User: The target is a cystatin domain-containing protein from Diphyllobothriidae.

Target sequence: MMCGAAGNARPPSEEEKQLLLSPVSAHLERHLGSPPHPVDIVEVRTQCVAGTNYFLKVTHSDGKVCHVRAFRALPCNGGNVEVVKVVEKSGLGEPLEYF

Starting nanobody, numbered sequentially: QVQLQESGGGLVQPGGSLRLSCAASGDVSSIRLIGWYRQSPGKQRELVATIFSNGKTDHVYSVKGRFTISRENAKNAWYLQMNSLKPEDTGVYYCHAFFRNSSSSWGQGTQVTVSS

Structure prediction before any mutation:
Amino acid sequence: MMCGAAGNARPPSEEEKQLLLSPVSAHLERHLGSPPHPVDIVEVRTQCVAGTNYFLKVTHSDGKVCHVRAFRALPCNGGNVEVVKVVEKSGLGEPLEYF
Amino acid sequence: QVQLQESGGGLVQPGGSLRLSCAASGDVSSIRLIGWYRQSPGKQRELVATIFSNGKTDHVYSVKGRFTISRENAKNAWYLQMNSLKPEDTGVYYCHAFFRNSSSSWGQGTQVTVSS
Repeated sequence: MMCGAAGNARPPSEEEKQLLLSPVSAHLERHLGSPPHPVDIVEVRTQCVAGTNYFLKVTHSDGKVCHVRAFRALPCNGGNVEVVKVVEKSGLGEPLEYF
Repeated sequence: QVQLQESGGGLVQPGGSLRLSCAASGDVSSIRLIGWYRQSPGKQRELVATIFSNGKTDHVYSVKGRFTISRENAKNAWYLQMNSLKPEDTGVYYCHAFFRNSSSSWGQGTQVTVSS
């Protein structure tokens, strides 16, 4: 398997937003203990890993920023999305990287 | 629907300045944040700066101190003031609106070229 290289940071596609916004929002609500709205994905990087890791730059709660890692299983394994990790950030400055 | 139109791009020498504008038409009250993105030749669009509906702004480190995002409510317009321009800033600049219903919209882009 030649997976493991991550793509460059870019805006999410409409399909990626449809896939990711709901599970990210739900996880953030549990993580924060309160509604995180509005939630927007402003950047994404992907990494092929027998499925797809998504590294997301996410704005929430009217100006807060976090980086989120989510994993989507291959379609043959159900194609489900799991949010793996959330790291709160002080703002947009920090580039979106692996974690 | 909201339509976004960028303007203000052009050719400028290193160290120069440009002010980009993003004008919105339609139901602009649904916009909860505006981001400026840029696309350098051969690369993907990358985030540059955002302004939230509460007026908070933020910038990526590569442009912090040189670029300033702002808005003018009376004109339904957002601006990116770009100072101390470098050849690395060359690219097509897009405004991107995020709406309350979780949808988003892009403008057509405006070309910025920094070259002597």

Expert: All structures and binding effects here are computed predictions of the interface, not measurements.

User: The first round pairs Ser103His with Ser104Gly in the binder's CDR3. Ser103 has no steady contact, while Ser104 hydrogen-bonds to the target's helical Glu14 and Lys17. What happens to affinity?

Expert: Predicted affinity rises, and this becomes the baseline. His103 rests against Glu14, while Gly104 only grazes Lys17. The new contact or glycine's backbone freedom may outweigh the lost hydrogen bonds, but this round cannot separate the replacements.

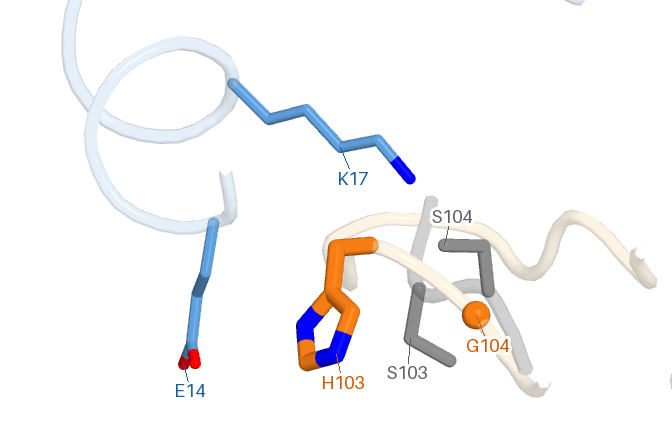
Ser103His and Ser104Gly near the target's Glu14 and Lys17, with old side chains gray, new ones orange and target residues blue. These views use one predicted model apiece and draw its polar contacts as dashes; a bond that most other predictions lack is treated as absent in the text.

User: Next come His103Pro and Gly104Ser, at those same positions beside the target's Glu14 and Lys17. Is this variant likely to gain or lose affinity?

Expert: Likely neither, so the baseline stays. Pro103 keeps the Glu14 contact, and Ser104 hydrogen-bonds to Glu14 and Lys17. Either those bonds add little or the replacements offset each other.

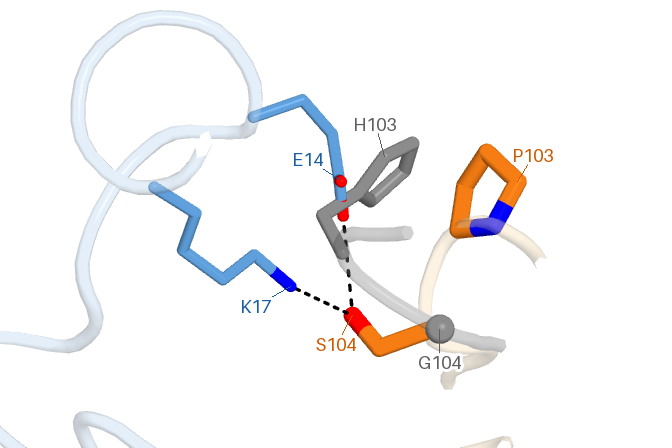
His103Pro and Gly104Ser beside the target's Glu14 and Lys17.

User: Lys56 in CDR2 lies against the target's Gly63. Characterise the effect of Lys56His.

Expert: Neutral: predicted binding is unaltered, and the replacement is not kept. Histidine also lies against Gly63, suggesting that this contact does not need lysine's length or full charge.

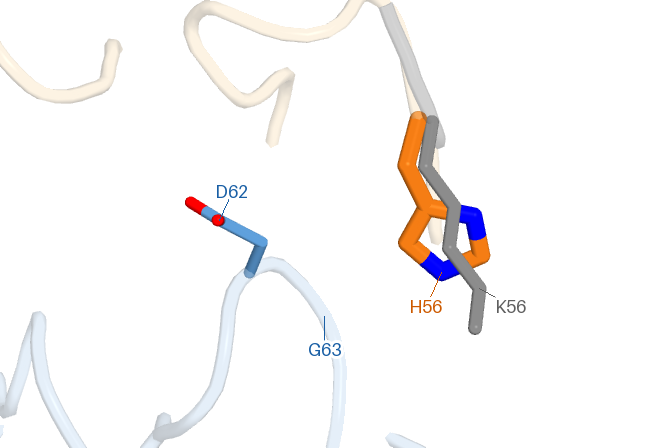
Lys56His with the target's Asp62 and Gly63.

User: Phe98 in CDR3 sits against Asp40 and Val42 on a target strand. Does Phe98Tyr damage binding?

Expert: It does; predicted binding suffers greatly, so Phe98 stays. Tyr98 touches Val42 but not Asp40. The binder's Leu33 also loses Asp40, and its Tyr37 loses a hydrogen bond to Val42's backbone. New contacts elsewhere, including binder Phe99 with target Lys17, do not compensate. The added hydroxyl probably fits poorly and shifts the interface.

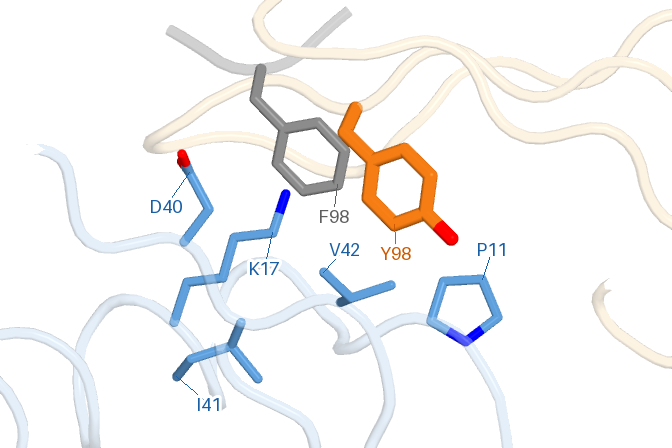
Phe98Tyr among the target's Pro11, Lys17, Asp40, Ile41 and Val42.

User: The binder's His103 rests against the target's Glu14. Which direction does affinity move with His103Asp?

Expert: Nowhere, by prediction, and the baseline stands. Asp103 still touches Glu14, although this brings like charges together. The position seems tolerant, perhaps because water screens the repulsion.

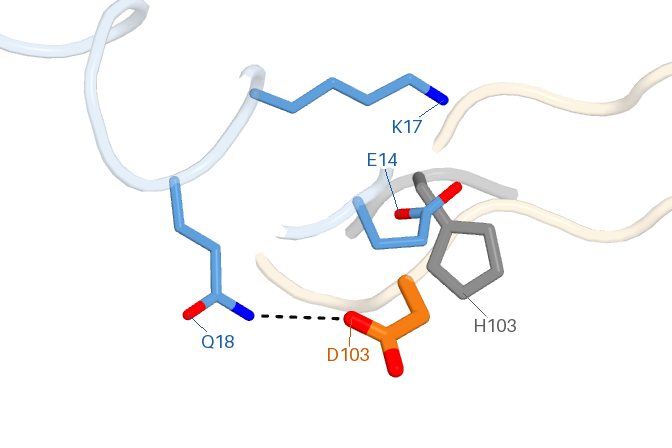
His103Asp near the target's Glu14, Lys17 and Gln18.

User: Asp58 in CDR2 contacts the target's loop at Gly91 and Leu92, hydrogen-bonding to the Leu92 backbone. Would Asp58Arg bind any differently from the baseline?

Expert: Yes, it is predicted to bind far more weakly and is dropped. Arg58 cannot be placed reliably, so its contacts are unknown. A short hydrogen-bond acceptor plausibly suits this backbone better than a long, positive donor.

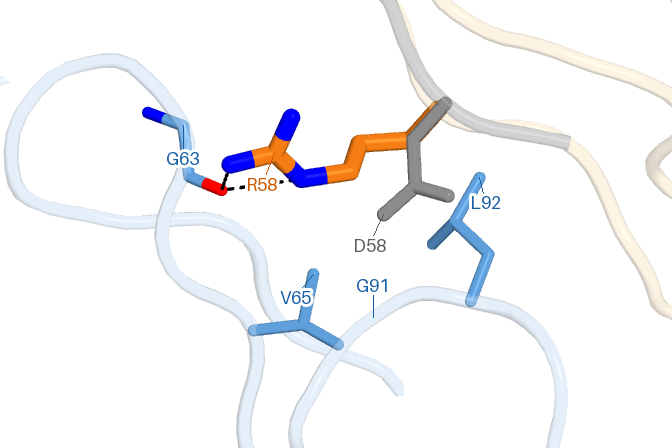
Asp58Arg with the target's Gly63, Val65, Gly91 and Leu92.

User: His59 in CDR2 only brushes the target's Leu92 and Gly93. What happens to affinity with His59Leu?

Expert: Computed affinity holds steady, and His59 stays. Leucine is just as marginal a contact, probably too distant to bury its hydrophobic surface against the target.

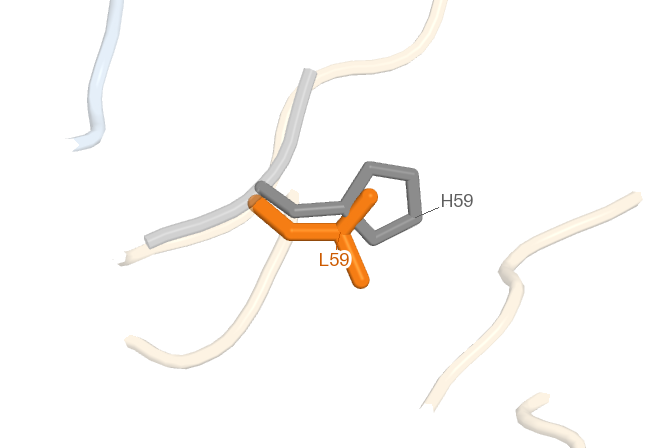
His59Leu, with no target residue close enough to be drawn.

User: Is Phe98Val, replacing the binder's ring against target Asp40 and Val42, likely to gain or lose affinity?

Expert: Likely to lose a great deal, so it is discarded. Val98 touches Asp40 but no longer reaches Val42. The binder's Leu47 loses its backbone hydrogen bond to target Glu43, and its Thr50 loses target Leu92. Hydrophobicity alone seems insufficient without the ring's size and shape.

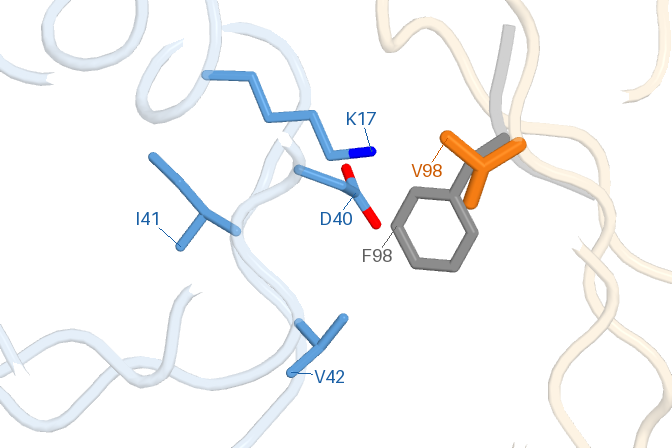
Phe98Val with the target's Lys17, Asp40, Ile41 and Val42.

User: In CDR2, Asn54 hydrogen-bonds to the backbone of target Asp62, and His59 skims target Leu92 and Gly93. Characterise Asn54Gln together with His59Arg.

Expert: Neutral in the prediction, and neither is kept. Gln54 touches Asp62 without the hydrogen bond, Arg59 remains peripheral, and the binder's Asp58 loses target Gly91. Those lost interactions appear to matter little, unless the replacements compensate for each other.

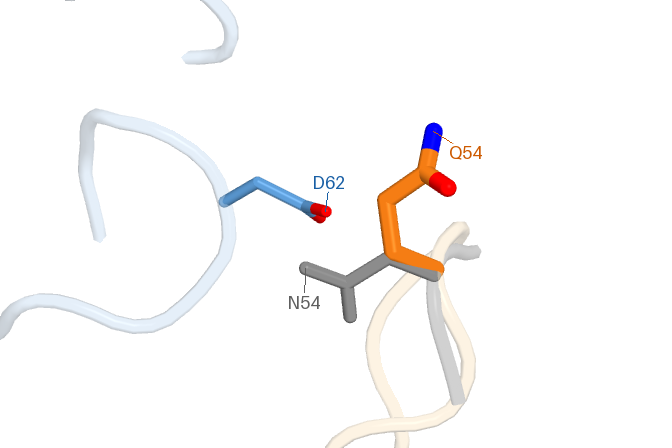
Asn54Gln beside the target's Asp62.

User: Does Phe98Asn damage binding, putting a small amide where the binder's ring meets target Asp40 and Val42?

Expert: It does; predicted binding suffers, though less than with tyrosine or valine, and Phe98 stays. Asn98 hydrogen-bonds to the target's Lys17 and Ile41 backbone. The binder gains some contacts elsewhere, but its Tyr37 loses the bond to Val42 and its Arg45 leaves target Pro11. Polar bonds seem to repay only part of what the ring supplies.

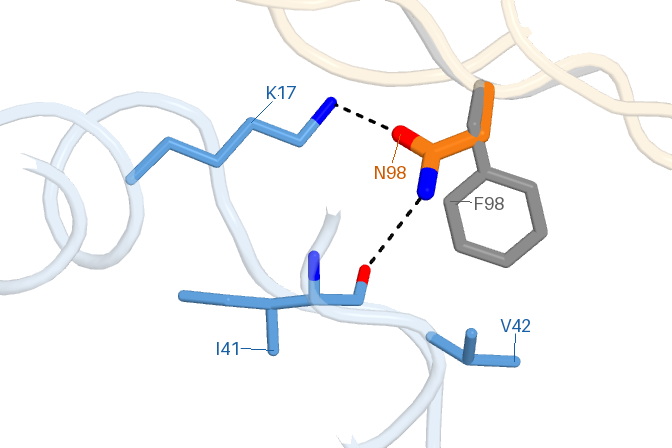
Phe98Asn with the target's Lys17, Ile41 and Val42, the old binder laid onto the new pose.

User: Which direction does affinity move with Asn54Met, at the binder's hydrogen bond to the target's Asp62 backbone?

Expert: It is expected to stay put, leaving the baseline unchanged. Met54 makes only glancing contact with Asp62. As with glutamine, that hydrogen bond looks dispensable.

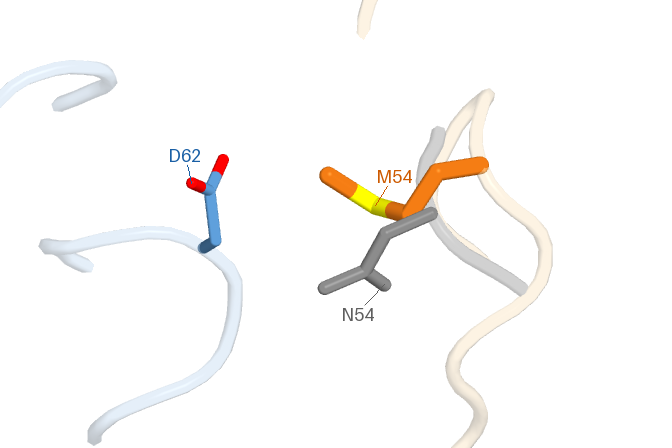
Asn54Met beside the target's Asp62.

User: Would Phe98Arg, in place of the binder's ring against target Asp40 and Val42, bind any differently?

Expert: Yes, far more weakly by prediction, and it is set aside. No dependable binding arrangement emerges. Although arginine could in principle pair with Asp40, the results at this position suggest a site suited to a flat, nonpolar ring.

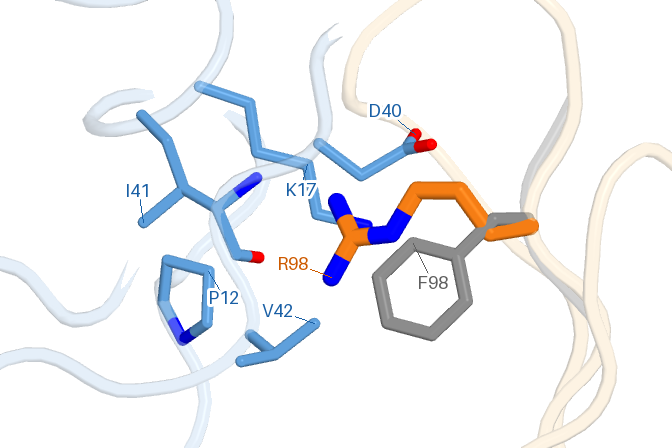
Phe98Arg laid onto the earlier design's pose, near the target's Pro12, Lys17, Asp40, Ile41 and Val42.

User: Leu33 in CDR1 leans on the target's Asp40. What happens to affinity with Leu33Phe?

Expert: Predicted affinity falls sharply, so Leu33 stays. The modelled placement is too uncertain to assign contacts. The larger, rigid ring may crowd a space that leucine fits.

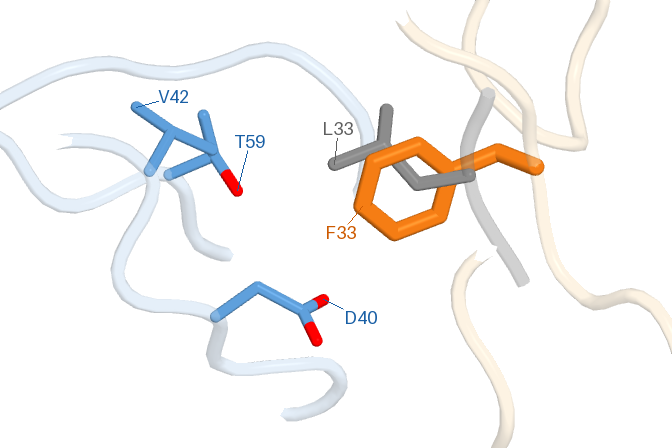
Leu33Phe with the target's Asp40, Val42 and Thr59.

User: Now His103Pro comes alone, at the binder's contact with target Glu14. Is it likely to gain or lose affinity?

Expert: Likely to gain, and it becomes the baseline. Pro103 touches Glu14 much as histidine does, so that contact does not explain the gain, but Gly104 now makes a backbone hydrogen bond to Glu14. Proline may hold the loop in a useful shape. Since Pro103 with Ser104 brings no gain in round two, the benefit appears to depend on the neighbouring glycine.

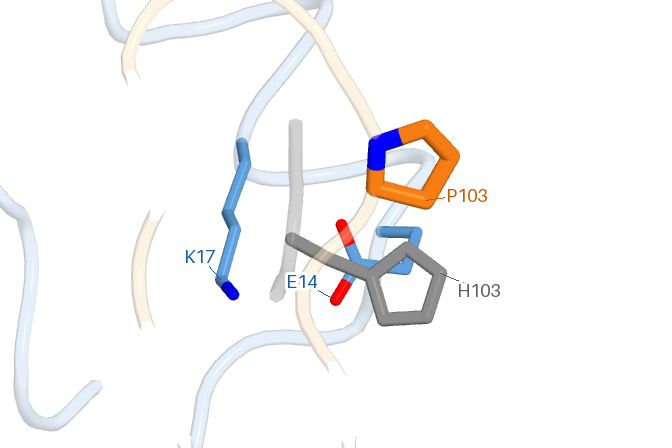
His103Pro beside the target's Glu14 and Lys17.

User: Phe52 in CDR2 covers the target's Thr59, Asp62 and Gly63, and the binder's Gly104 has that bond to Glu14. Characterise Phe52Leu with Gly104Lys.

Expert: Strongly unfavourable in the prediction, and both are dropped. Leu52 retains only Asp62, and the binder's Asn54 loses its hydrogen bond there. Lys104 touches Glu14 without the backbone bond, while Pro103 loses contact. Reduced coverage, a disturbed loop or both could be responsible.

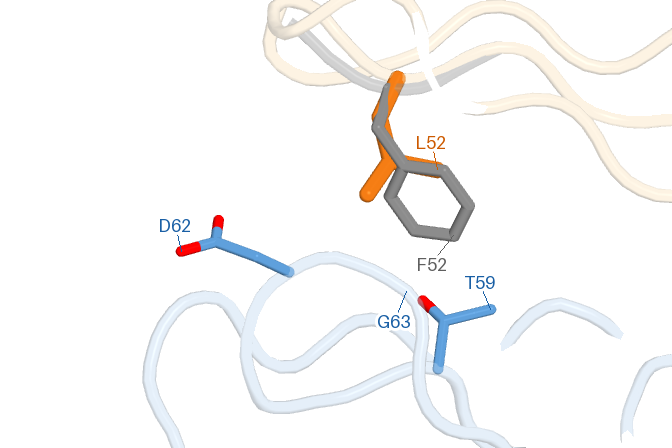
Phe52Leu with the target's Thr59, Asp62 and Gly63.

User: Thr50 in CDR2 touches the target's Leu92. Does Thr50Leu damage binding?

Expert: It doesn't; predicted binding improves, giving a new baseline. Leu50 keeps Leu92 and also reaches the target's Val42. A longer, nonpolar side chain probably fills the space between these hydrophobic residues better than threonine does.

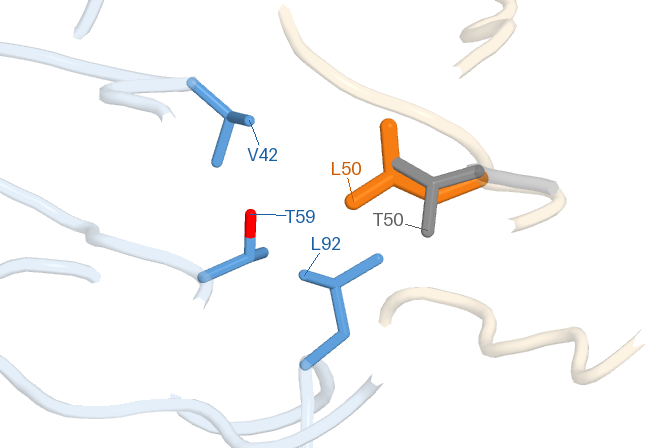
Thr50Leu with the target's Val42, Thr59 and Leu92.

User: In CDR2, Ser53 grazes target Asp62, while Asp58 contacts target Gly91 and Leu92 and bonds to the Leu92 backbone. Which direction does affinity move with Ser53Ala and Asp58Trp?

Expert: Steeply downward, as computed, so neither is kept. Ala53 has no steady contact. Trp58 spreads over the target's Val65, Ser90, Gly91 and Leu92, and bonds to the Gly63 backbone instead of Leu92's. The binder's Lys56 loses its own bond to Gly63, and its Leu47 loses side-chain contact with target Glu43. Together with the arginine result, this suggests that bulk cannot replace Asp58's backbone bond, although Ser53Ala may contribute.

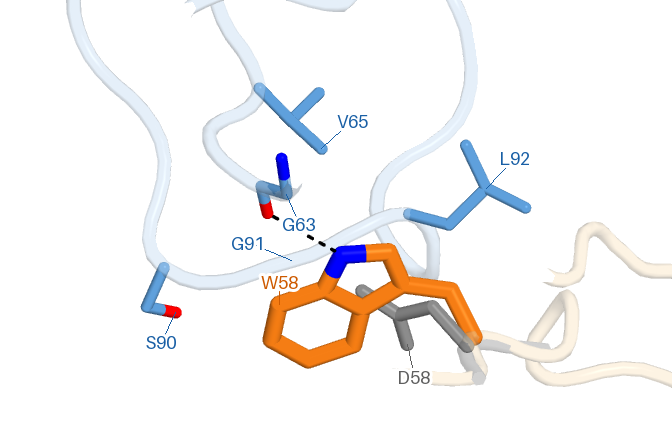
Asp58Trp among the target's Gly63, Val65, Ser90, Gly91 and Leu92.

User: The binder's Asn54 hydrogen-bonds to the target's Asp62 backbone, and His96 in CDR3 to target Lys17. Would Asn54Trp with His96Trp bind any differently?

Expert: Yes, predicted binding is far weaker, and the baseline stands. Trp54 lies against Asp62, which the binder's Phe52 no longer touches, and Trp96 only skims the target's Glu14 and Lys17. Both hydrogen bonds are gone. Position 54 tolerates glutamine and methionine, so the cost may come from tryptophan's bulk there or from replacing His96; neither is isolated.

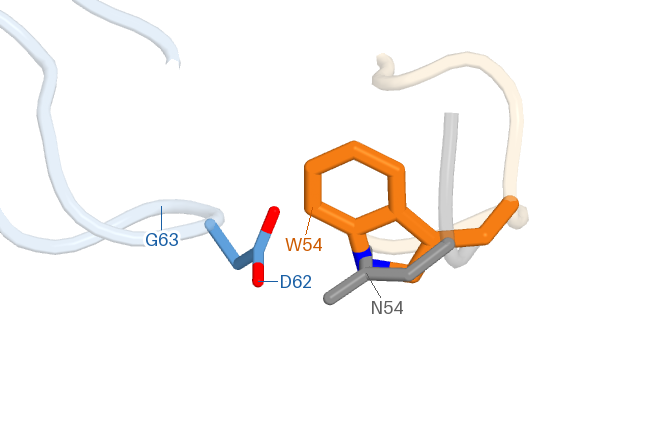
Asn54Trp near the target's Asp62 and Gly63.

User: Which design is best overall, and what does this target want from a binder?

Expert: The best carries Thr50Leu, Ser103Pro and Ser104Gly. It is predicted to bind far better than the start, with moderate confidence in the modelled interface.

Final sequence: QVQLQESGGGLVQPGGSLRLSCAASGDVSSIRLIGWYRQSPGKQRELVALIFSNGKTDHVYSVKGRFTISRENAKNAWYLQMNSLKPEDTGVYYCHAFFRNSPGSWGQGTQVTVSS

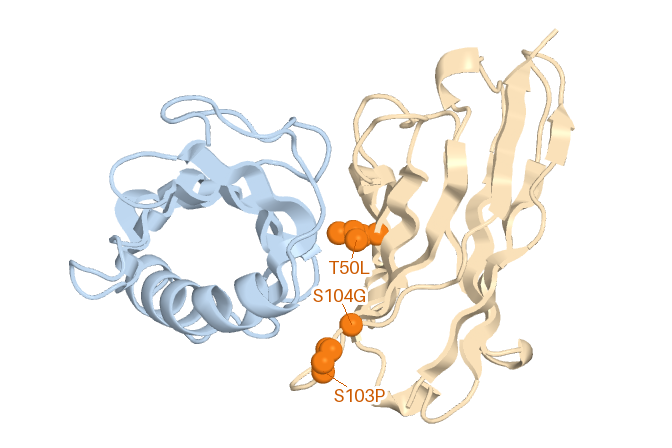
The final complex, with the target pale blue, the binder pale orange and side chains that differ from the start as orange spheres.

The predictions favor closely fitted nonpolar side chains around the target's Asp40, Val42 and Leu92: phenylalanine at binder position 98, and leucine at 33 and 50. They favor the short acceptor Asp58 against the Leu92 backbone, and Pro103 with Gly104 beside the target's Glu14. Binder Phe52 and His96 are sensible to retain, though each is replaced only as part of a pair.

Other modelled contacts go untested, including binder Arg32's salt bridge with target Asp40, and framework residues Tyr37, Arg45, Leu47, Tyr61 and Trp106 against the target's Pro11, Val42, Glu43 and Leu92 to Glu94. Binder positions 54, 56 and 59 tolerate moderate changes without predicted gain.

The predictions argue against replacing Phe98, even with tyrosine, enlarging Leu33 to an aromatic ring, or putting a long or bulky residue at 58. Extra contacts appear to help when they fill a gap and leave the surrounding interface in place.